The target, a DUF6916 domain-containing protein from Alphaproteobacteria: MDIAALTIQHFAPRVGESFAVETGQPGPLRIVLREAAVLSARGRPDGRDGFQLLFEGEGPYCLAQLTHRLHHDALGELEMFLVPIAGDGNRFTYQAIFS

The starting binder, a 120-residue nanobody: QWQLVESGGGLVQAGGSLRLSCTASGFTFSSLQFGWYRQTAGNEREWVAWISSDSFTHYADSVKGRFTISRDNAKNTVYLQMNSLKPEDTAVYYCTAFEKLSTTEVILYWGQGTPVTVSS

Computed backbone of the complex, before any changes:
């Protein structure tokens, strides 16, 4: 799927659904889409709105901050830059920004 | 009314260091996430560094190991320590804040920017 064509409407119906992550390690890693939110810019009025996705993954493995290849049954193959933003060793929250 | 005010930019020779500051007002500072972005003329903004409300930090590959983001909640200030500067780090650096309004809406606030020039 062309990343430039993705909108929040592709993801909003998928809140609660899991995505498989290609990690190069044995066995599938799955993360769950928890939130899809519009990003409304302030202070730079010529910017257009983007969106944010929050995913939750179980530990102990924390995904590295880089572009990951994801798979979802309805959306197909996706490349997404994921950033861990919170975690306690058991669970991690990952953020993806589409601007 | 909210403000994000960057300072600490300037001219520095390659290999040198600068520390950028971003002072935030009109927010509940400790609940926000902050980032630094940079932009050269005619190019899209490039993410540089990010810090969560829990002080979880992340960096673009181009700056990892050289730049450090930190926050001081008591001073309502976010810092970007930039070491081992290269000419390719020359840009206007913007402080950004992320405020979650709901599970479906986040506000992204932008400062006015502070220019950094790294001469060879």
């Amino acid at each position: 799927m062309d990343i430039a064509a993705l909108t929040i409407q592709h993801f909003a119906p998928r809140v609660g659904e899991s995505f498989a992550v290609e990690t190069g390690q044995p066995g599938p890693l799955r993360i769950v889409l928890r939130e899809a939110a519009v990003l409304s810019a302030r202070g730079r009025p010529d910017g257009r709105d983007g969106f944010q996705l929050l995913f939750e993954g179980e530990g102990p493995y924390c995904l590295a901050q880089l572009t990951h290849r994801l798979h979802h049954d309805a959306l197909g193959e996706l490349e997404m830059f994921l950033v861990p933003i919170a975690g306690d060793g058991n669970r991690f929250t990952y953020q993806a920004i589409f601007s | 009314q909210w403000q994000l005010v960057e300072s600490g930019g300037g001219l520095v020779q390659a290999g040198g260091s600068l520390r950028l500051s971003c002072t935030a007002s009109g927010f509940t500072f400790s609940s926000l996430q902050f980032g630094w972005y940079r932009q050269t003329a005619g190019n899209e903004r490039e993410w540089v560094a990010w810090i969560s409300s829990d002080s979880f930090t992340h960096y673009a590959d181009s700056v990892k190991g050289r730049f450090t983001i930190s926050r001081d909640n008591a001073k309502n200030t976010v810092y970007l320590q930039m070491n081992s500067l290269k000419p390719e780090d020359t840009a206007v650096y913007y402080c950004t804040a992320f405020e979650k309004l709901s599970t479906t809406e986040v506000i992204l606030y932008w400062g006015q920017g502070t220019p950094v020039t790294v001469s060879s």

The site lay mostly on the target's β-strands. The binder's CDR3 and adjoining Trp110 paired backbone to backbone with target Val38, Ser40 and Arg42, while CDR2 met target Gln65 and the nonpolar stretch Val83, Pro84 and Ile85. Residues are numbered sequentially along each chain, without an antibody scheme.

All structures were model-generated, and all binding effects were predicted from them rather than measured. Each trial changed the template, meaning the best binder up to that point.

## Trial 1: Position 107

The binder with Ile107→Thr was expected to bind far less avidly than the starting template. The isoleucine had rested against target Arg42. The variant could not be placed reliably on the target, so its contacts offered no explanation.

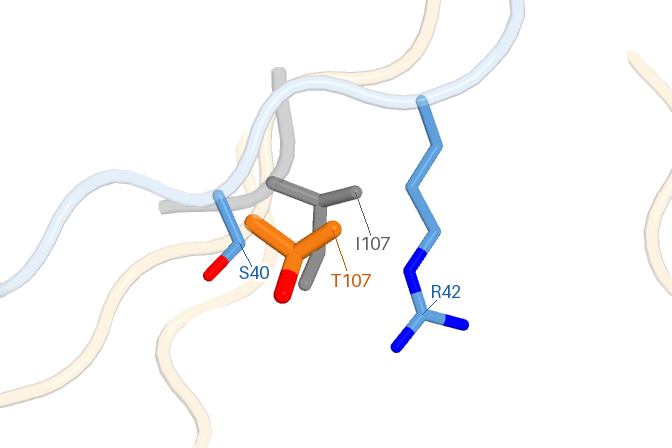
Ile107→Thr near target Ser40 and Arg42, with the old side chain gray, the new one orange and target residues blue. The close-ups each come from a single predicted structure, whose polar contacts are dashed; the text counts only contacts that most of the models share.

## Trial 2: Positions 59 and 98

For Tyr59→Thr + Phe98→Leu, the predicted binding outlook was strongly positive, and the variant became the template. Position 59 kept its backbone hydrogen bond to target Gln65. Binder Phe98 had grazed target Gln52 and Ile97, and leucine lay just as lightly against Leu39, Gln52 and Gln95.

Binder Trp50 left target Ile85 for Ile97 and a hydrogen bond to Gln95, while binder Gln39 replaced Tyr94 in bonding to target Arg44. The smaller leucine may have let the interface settle differently, but neither change was tested alone.

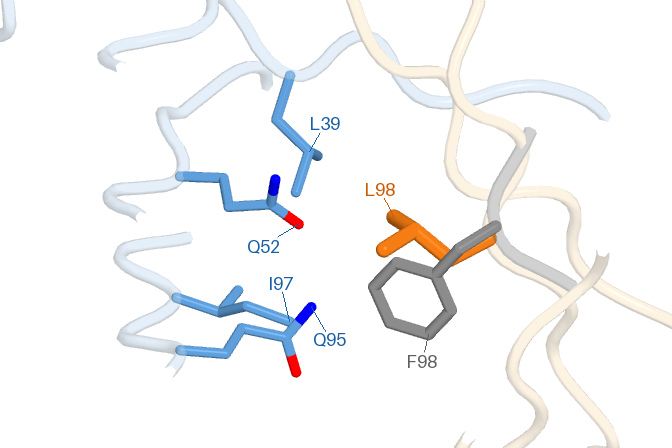
Phe98→Leu near target Leu39, Gln52, Gln95 and Ile97.

## Trial 3: Positions 58 and 100

The His58→Phe + Lys100→Asn variant, built from the new template, was modelled as much the weaker binder. Histidine had hydrogen-bonded to target Gln65 and the Pro84 backbone, whereas phenylalanine covered that patch without either bond. Asparagine exchanged a salt bridge with target Glu35 for a hydrogen bond to target Gln52. Either polar loss could have contributed.

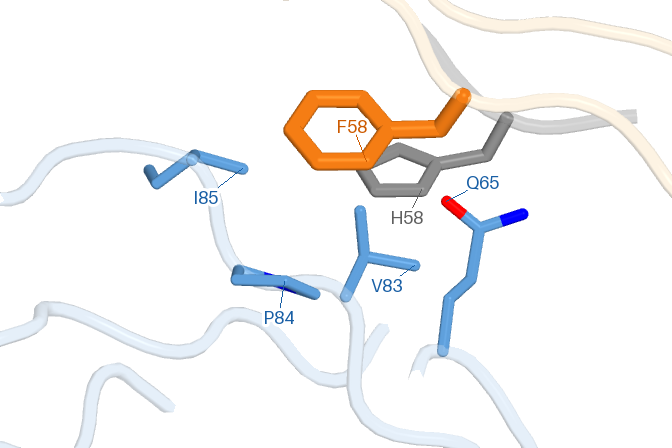
His58→Phe near target Gln65, Val83, Pro84 and Ile85.

## Trial 4: Positions 58 and 106

His58→Leu + Val106→Met greatly weakened the predicted interaction. Leucine still touched target Gln65 and Val83 but lacked histidine's hydrogen bonds. Methionine preserved the backbone pairing with target Val38 and Ser40, while its side chain traded target Leu39 for Ala37. The two effects could not be separated.

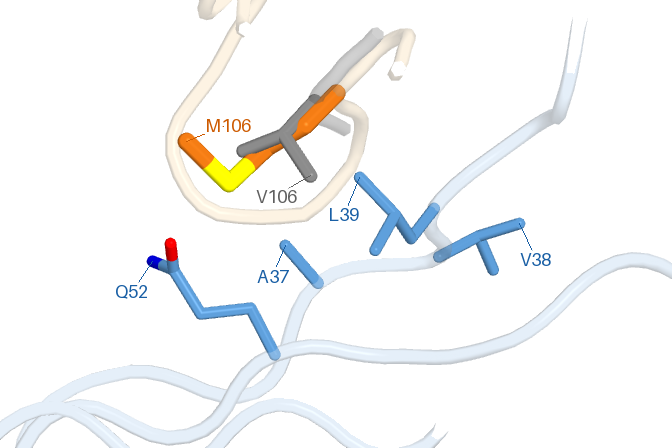
Val106→Met near target Ala37, Val38, Leu39 and Gln52.

## Trial 5: Position 59

The Thr59→Asn variant kept about the same computed affinity, and the template stood. Both residues bonded to target Gln65 through the binder's main chain, which probably made the side chain unimportant.

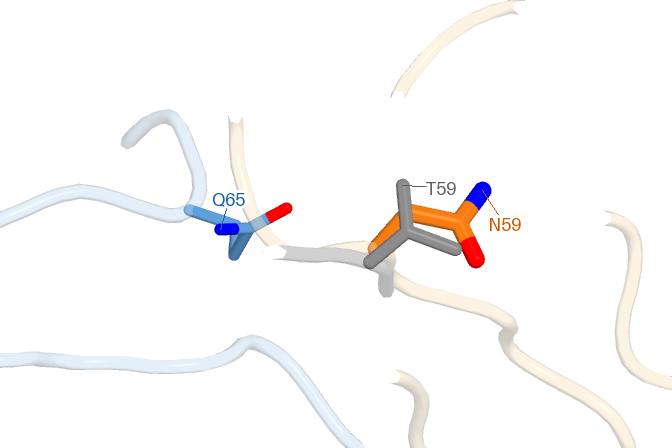
Thr59→Asn near target Gln65.

## Trial 6: Positions 33 and 106

With Gln33→Tyr + Val106→Met, the binder was predicted to hold the target far less avidly. Binder Gln33 had hydrogen-bonded to target Gln95, and Val106 had fitted against target Leu39 and Gln52. Both replacements were larger, so crowding was plausible, but no dependable complex emerged to show it.

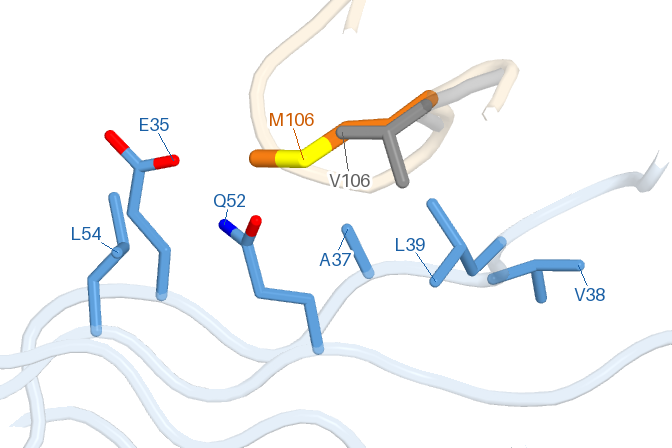
Val106→Met near target Glu35, Ala37, Leu39 and Gln52.

## Trial 7: Positions 107 and 109

The computed outlook for Ile107→Lys + Tyr109→Gln was strongly negative. Both original residues had leaned on target Arg42. A positive charge beside that arginine or the loss of the aromatic ring may have been costly, although the variant's position on the target remained uncertain.

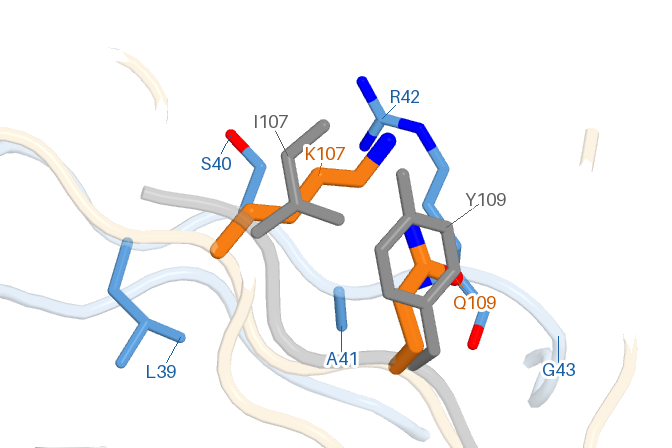
Ile107→Lys + Tyr109→Gln, laid onto the template's pose, beside target Leu39 through Gly43.

## Trial 8: Position 106

Made from the same template, the Val106→Lys variant was by far the weaker binder in prediction. Lysine retained the backbone pairing and added a salt bridge to target Glu35 and a hydrogen bond to target Gln52. However, contact with target Leu39 disappeared, as did bonds from binder Gln33 and Trp50 to target Gln95 and from binder Gln39 to target Arg44. Compact, β-branched valine favors strands, and its fit apparently mattered more than the new polar contacts.

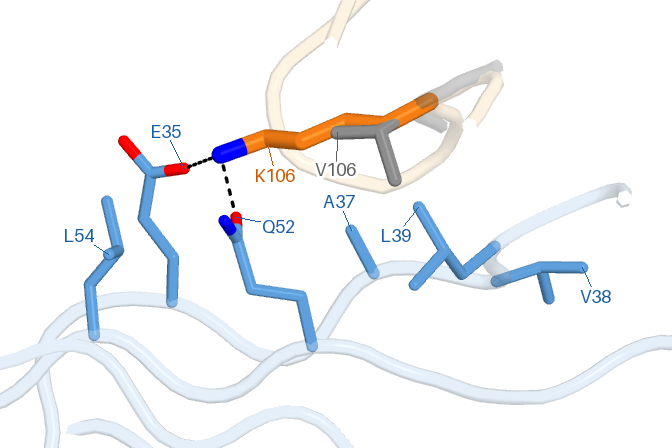
Val106→Lys near target Glu35, Ala37, Leu39 and Gln52.

## Trial 9: Positions 52 and 100

The effect of Ser52→Glu + Lys100→Gly was to weaken the modelled interaction severely. Serine had touched target Ile85 and bonded to its backbone. Glutamate brought bulk and charge to that spot, while glycine could not replace the salt bridge to target Glu35. Without a credible bound structure, neither explanation could be confirmed.

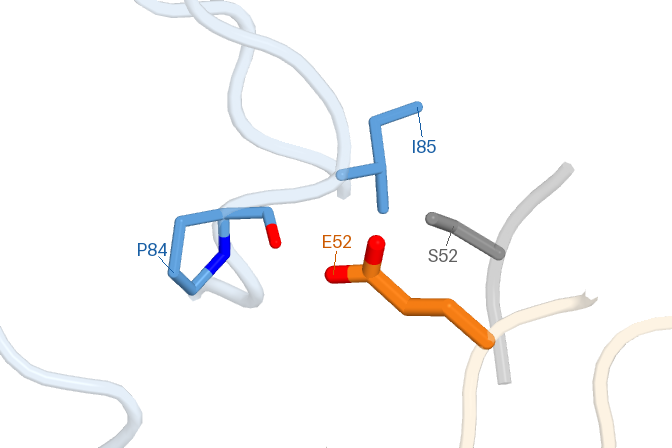
Ser52→Glu near target Pro84 and Ile85.

## Trial 10: Positions 58 and 108

The His58→Ala + Leu108→Arg variant lost predicted affinity. Alanine gave up the hydrogen bonds to target Gln65 and Pro84. Arginine maintained the backbone pairing with target Ser40 and Arg42 but lost leucine's nonpolar contact with target Leu39. Either loss might have accounted for the decline.

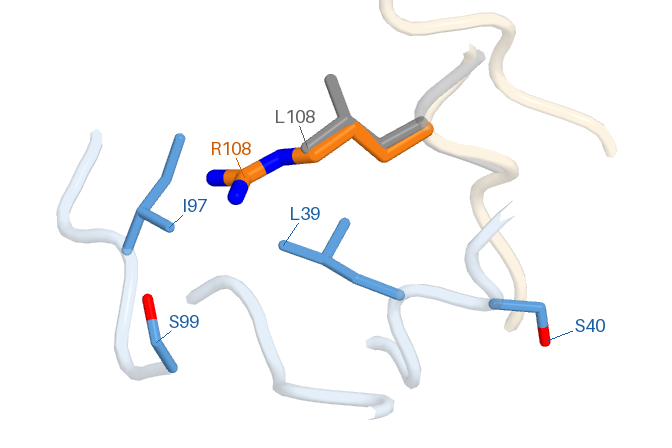
Leu108→Arg near target Leu39, Ser40, Ile97 and Ser99.

## Trial 11: Position 52

The binder carrying Ser52→Tyr was expected to bind far less avidly than the template. Serine had sat close against target Ile85, where an aromatic ring may not have fitted. The variant yielded no trustworthy arrangement in which to check this.

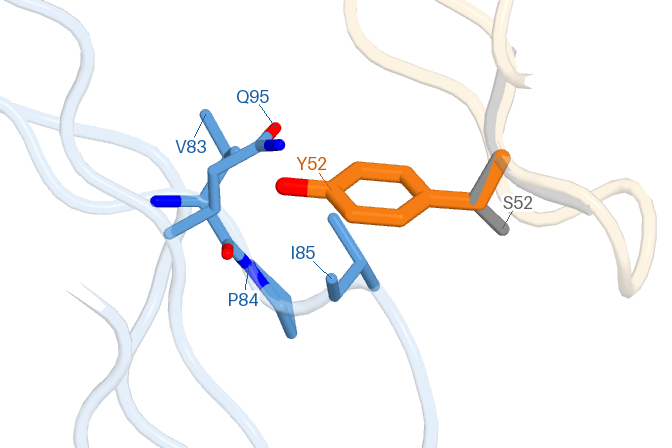
Ser52→Tyr, laid onto the template's pose, near target Val83, Pro84, Ile85 and Gln95.

## Trial 12: Position 104

For Thr104→Leu, the predicted binding outlook was about neutral, and the change was not kept. Both residues paired with target Val38 through backbone atoms alone, which probably explained the tolerance.

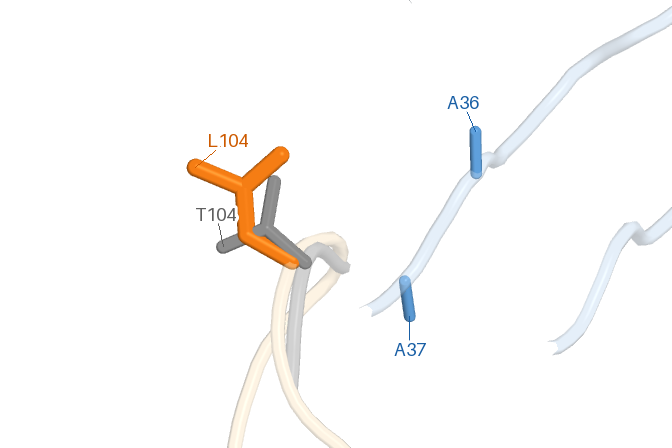
Thr104→Leu near target Ala36 and Ala37.

## Trial 13: Position 52

Set against the template, the Ser52→Thr variant was computed to be the weaker binder. Threonine still touched target Ile85 but no longer bonded to its backbone. The hydroxyl group remained, so the added methyl may have been awkward in a confined space.

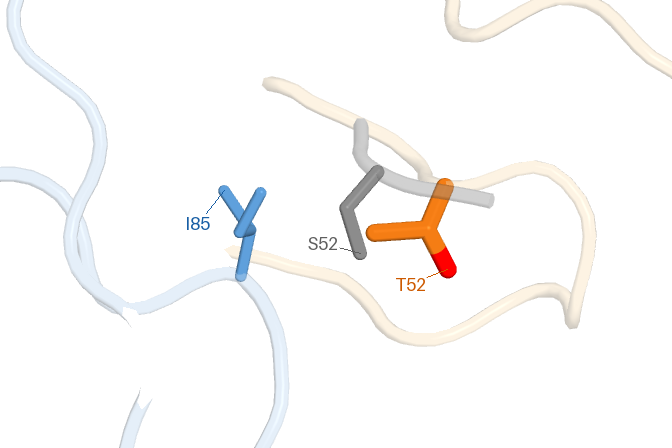
Ser52→Thr near target Ile85.

## Trial 14: Positions 50 and 59

Trp50→Leu + Thr59→Tyr strengthened the predicted interaction, and both changes entered the template. Tryptophan had bonded to target Gln95 and touched Ile97, whereas leucine lay against target Val83, matching one aliphatic side chain with another. The restored tyrosine kept the same backbone bond to target Gln65. The contacts pointed toward position 50, but no variant isolated its contribution.

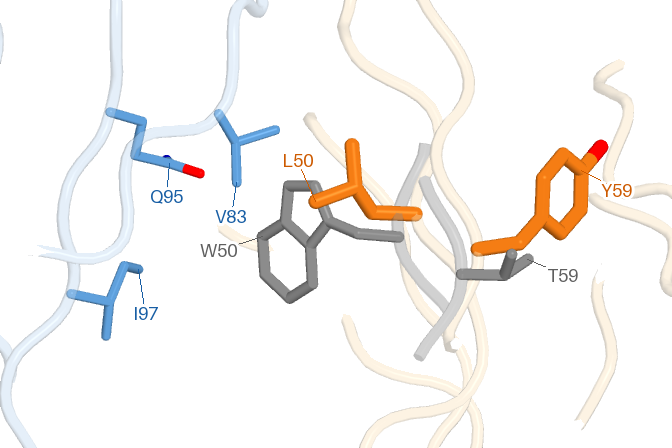
Trp50→Leu + Thr59→Tyr with target Val83, Gln95 and Ile97.

## Trial 15: Position 58

The His58→Phe variant lost a great deal of computed affinity. The new ring moved to target Ile85 and Ala86, abandoning histidine's hydrogen bonds to Gln65 and the Pro84 backbone. Binder Ser52 also lost its bond to target Ile85. Tested alone here, the change suggested that a nonpolar ring could not stand in for a hydrogen-bond donor.

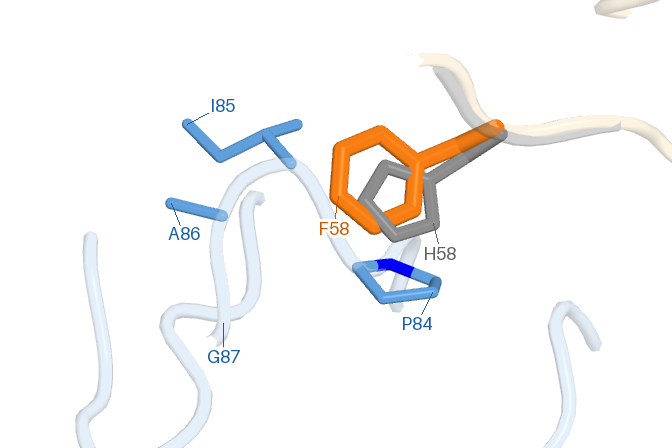
His58→Phe, with the template laid onto the new pose, near target Pro84, Ile85, Ala86 and Gly87.

## Trial 16: Positions 103 and 107

The binder with Thr103→Tyr + Ile107→Asp was expected to bind about as avidly as the template, which was retained. Tyrosine touched target Glu35 as threonine had. Aspartate stayed against target Arg42 and added a salt bridge to it. Charge pairing may have compensated for the lost isoleucine in a way that threonine and lysine could not, though the accompanying change left this uncertain.

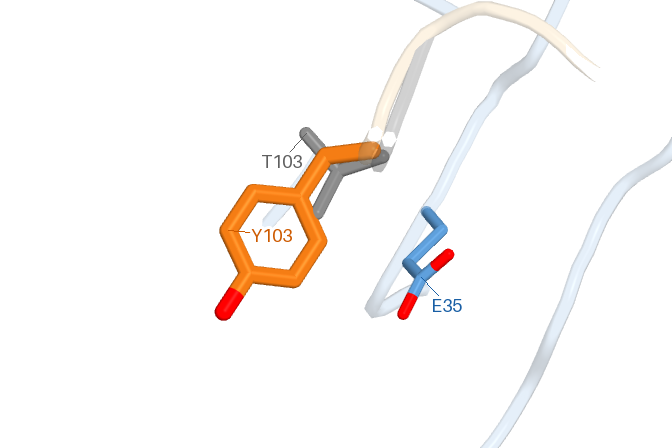
Thr103→Tyr near target Glu35.

## Trial 17: Position 58

The modelled outlook for His58→Ser was positive, and this variant became the template. Serine kept only histidine's hydrogen bond to the target Pro84 backbone, the bond that phenylalanine, leucine and alanine had all lacked.

Around it, binder Trp47 reached target Val83, binder Leu50 reached target Ile85, and binder Asp61 bonded to target Gln65. A smaller donor seemingly let these neighbors approach, outweighing the loss of binder Ser52's bond and packing with target Ile85 and of binder Tyr94's contact with target Arg44.

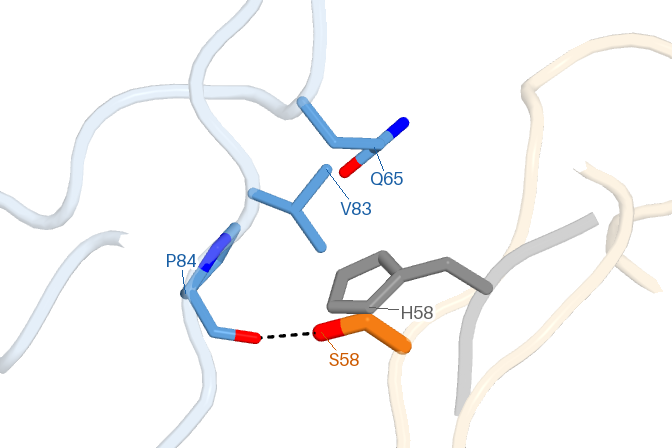
His58→Ser near target Gln65, Val83 and Pro84.

## Trial 18: Positions 98 and 108

The Leu98→Ile + Leu108→Ile variant, built from that template, was predicted to be the weaker binder. Position 98 remained in faint contact, trading target Leu39 for Ile97, while position 108 kept its partners and added target Ala41. Binder Asp61 lost its bond to target Gln65, but binder Arg45 also moved away from the like-charged target Arg44. These mixed shifts did not clearly explain the result.

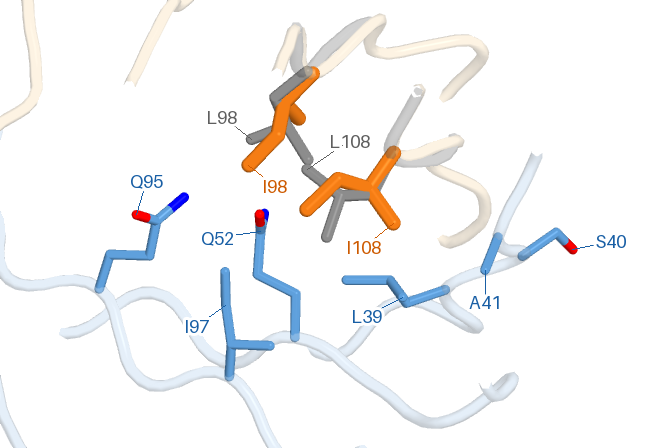
Leu98→Ile + Leu108→Ile near target Leu39, Ala41, Gln52, Gln95 and Ile97.

## Trial 19: Position 59

Tyr59→His left the computed interaction essentially alone and was not carried forward. The backbone bond to target Gln65 persisted, as it had with every residue tried there.

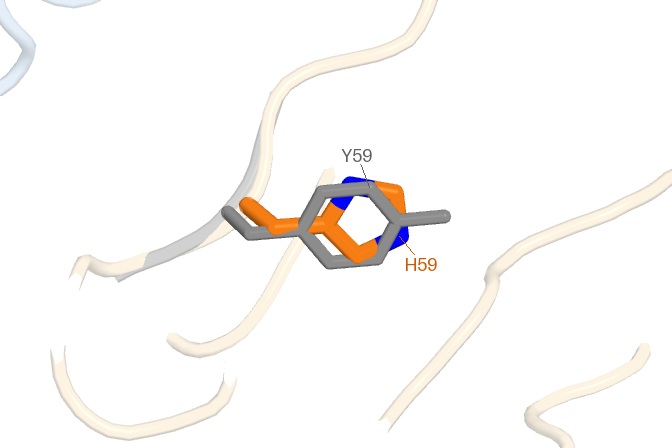
Tyr59→His, with no target residue near enough to be drawn.

## The resulting binder

The best design was that of trial 17: QWQLVESGGGLVQAGGSLRLSCTASGFTFSSLQFGWYRQTAGNEREWVALISSDSFTSYADSVKGRFTISRDNAKNTVYLQMNSLKPEDTAVYYCTALEKLSTTEVILYWGQGTPVTVSS

It differed from the start by Trp50→Leu + His58→Ser + Phe98→Leu. Its predicted binding was far stronger, and its interface was modelled with confidence.

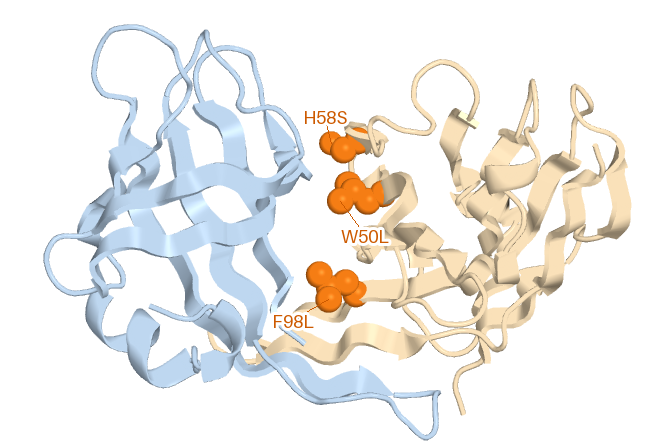
The final complex, with the target pale blue, the binder pale orange and side chains that differ from the start as orange spheres.

## What the target favored

The predictions favored a binder strand in which positions 104, 106, 108 and 110 paired with the backbone of target Val38, Ser40 and Arg42. Valine at 106 and leucine at 108, both against target Leu39, fared best. Binder Ile107 and Tyr109 flanked target Arg42, and binder Lys100 paired with target Glu35. Aspartate at 107 was tolerated in a paired change, while threonine was not.

At the target's Val83 to Ile85 patch, the preferred binder had a small hydrogen-bond donor at 58, supported by nonpolar Trp47, Leu50 and Phe56. Leucines at 50 and 98 belonged to the best combination, although each arrived with another change. Binder positions 59 and 104, which engaged through their backbones, tolerated different side chains.

The predictions argued against anything larger than serine at binder position 52, nonpolar residues at 58, long side chains at 106 and, less certainly, positive charge at 107 or 108.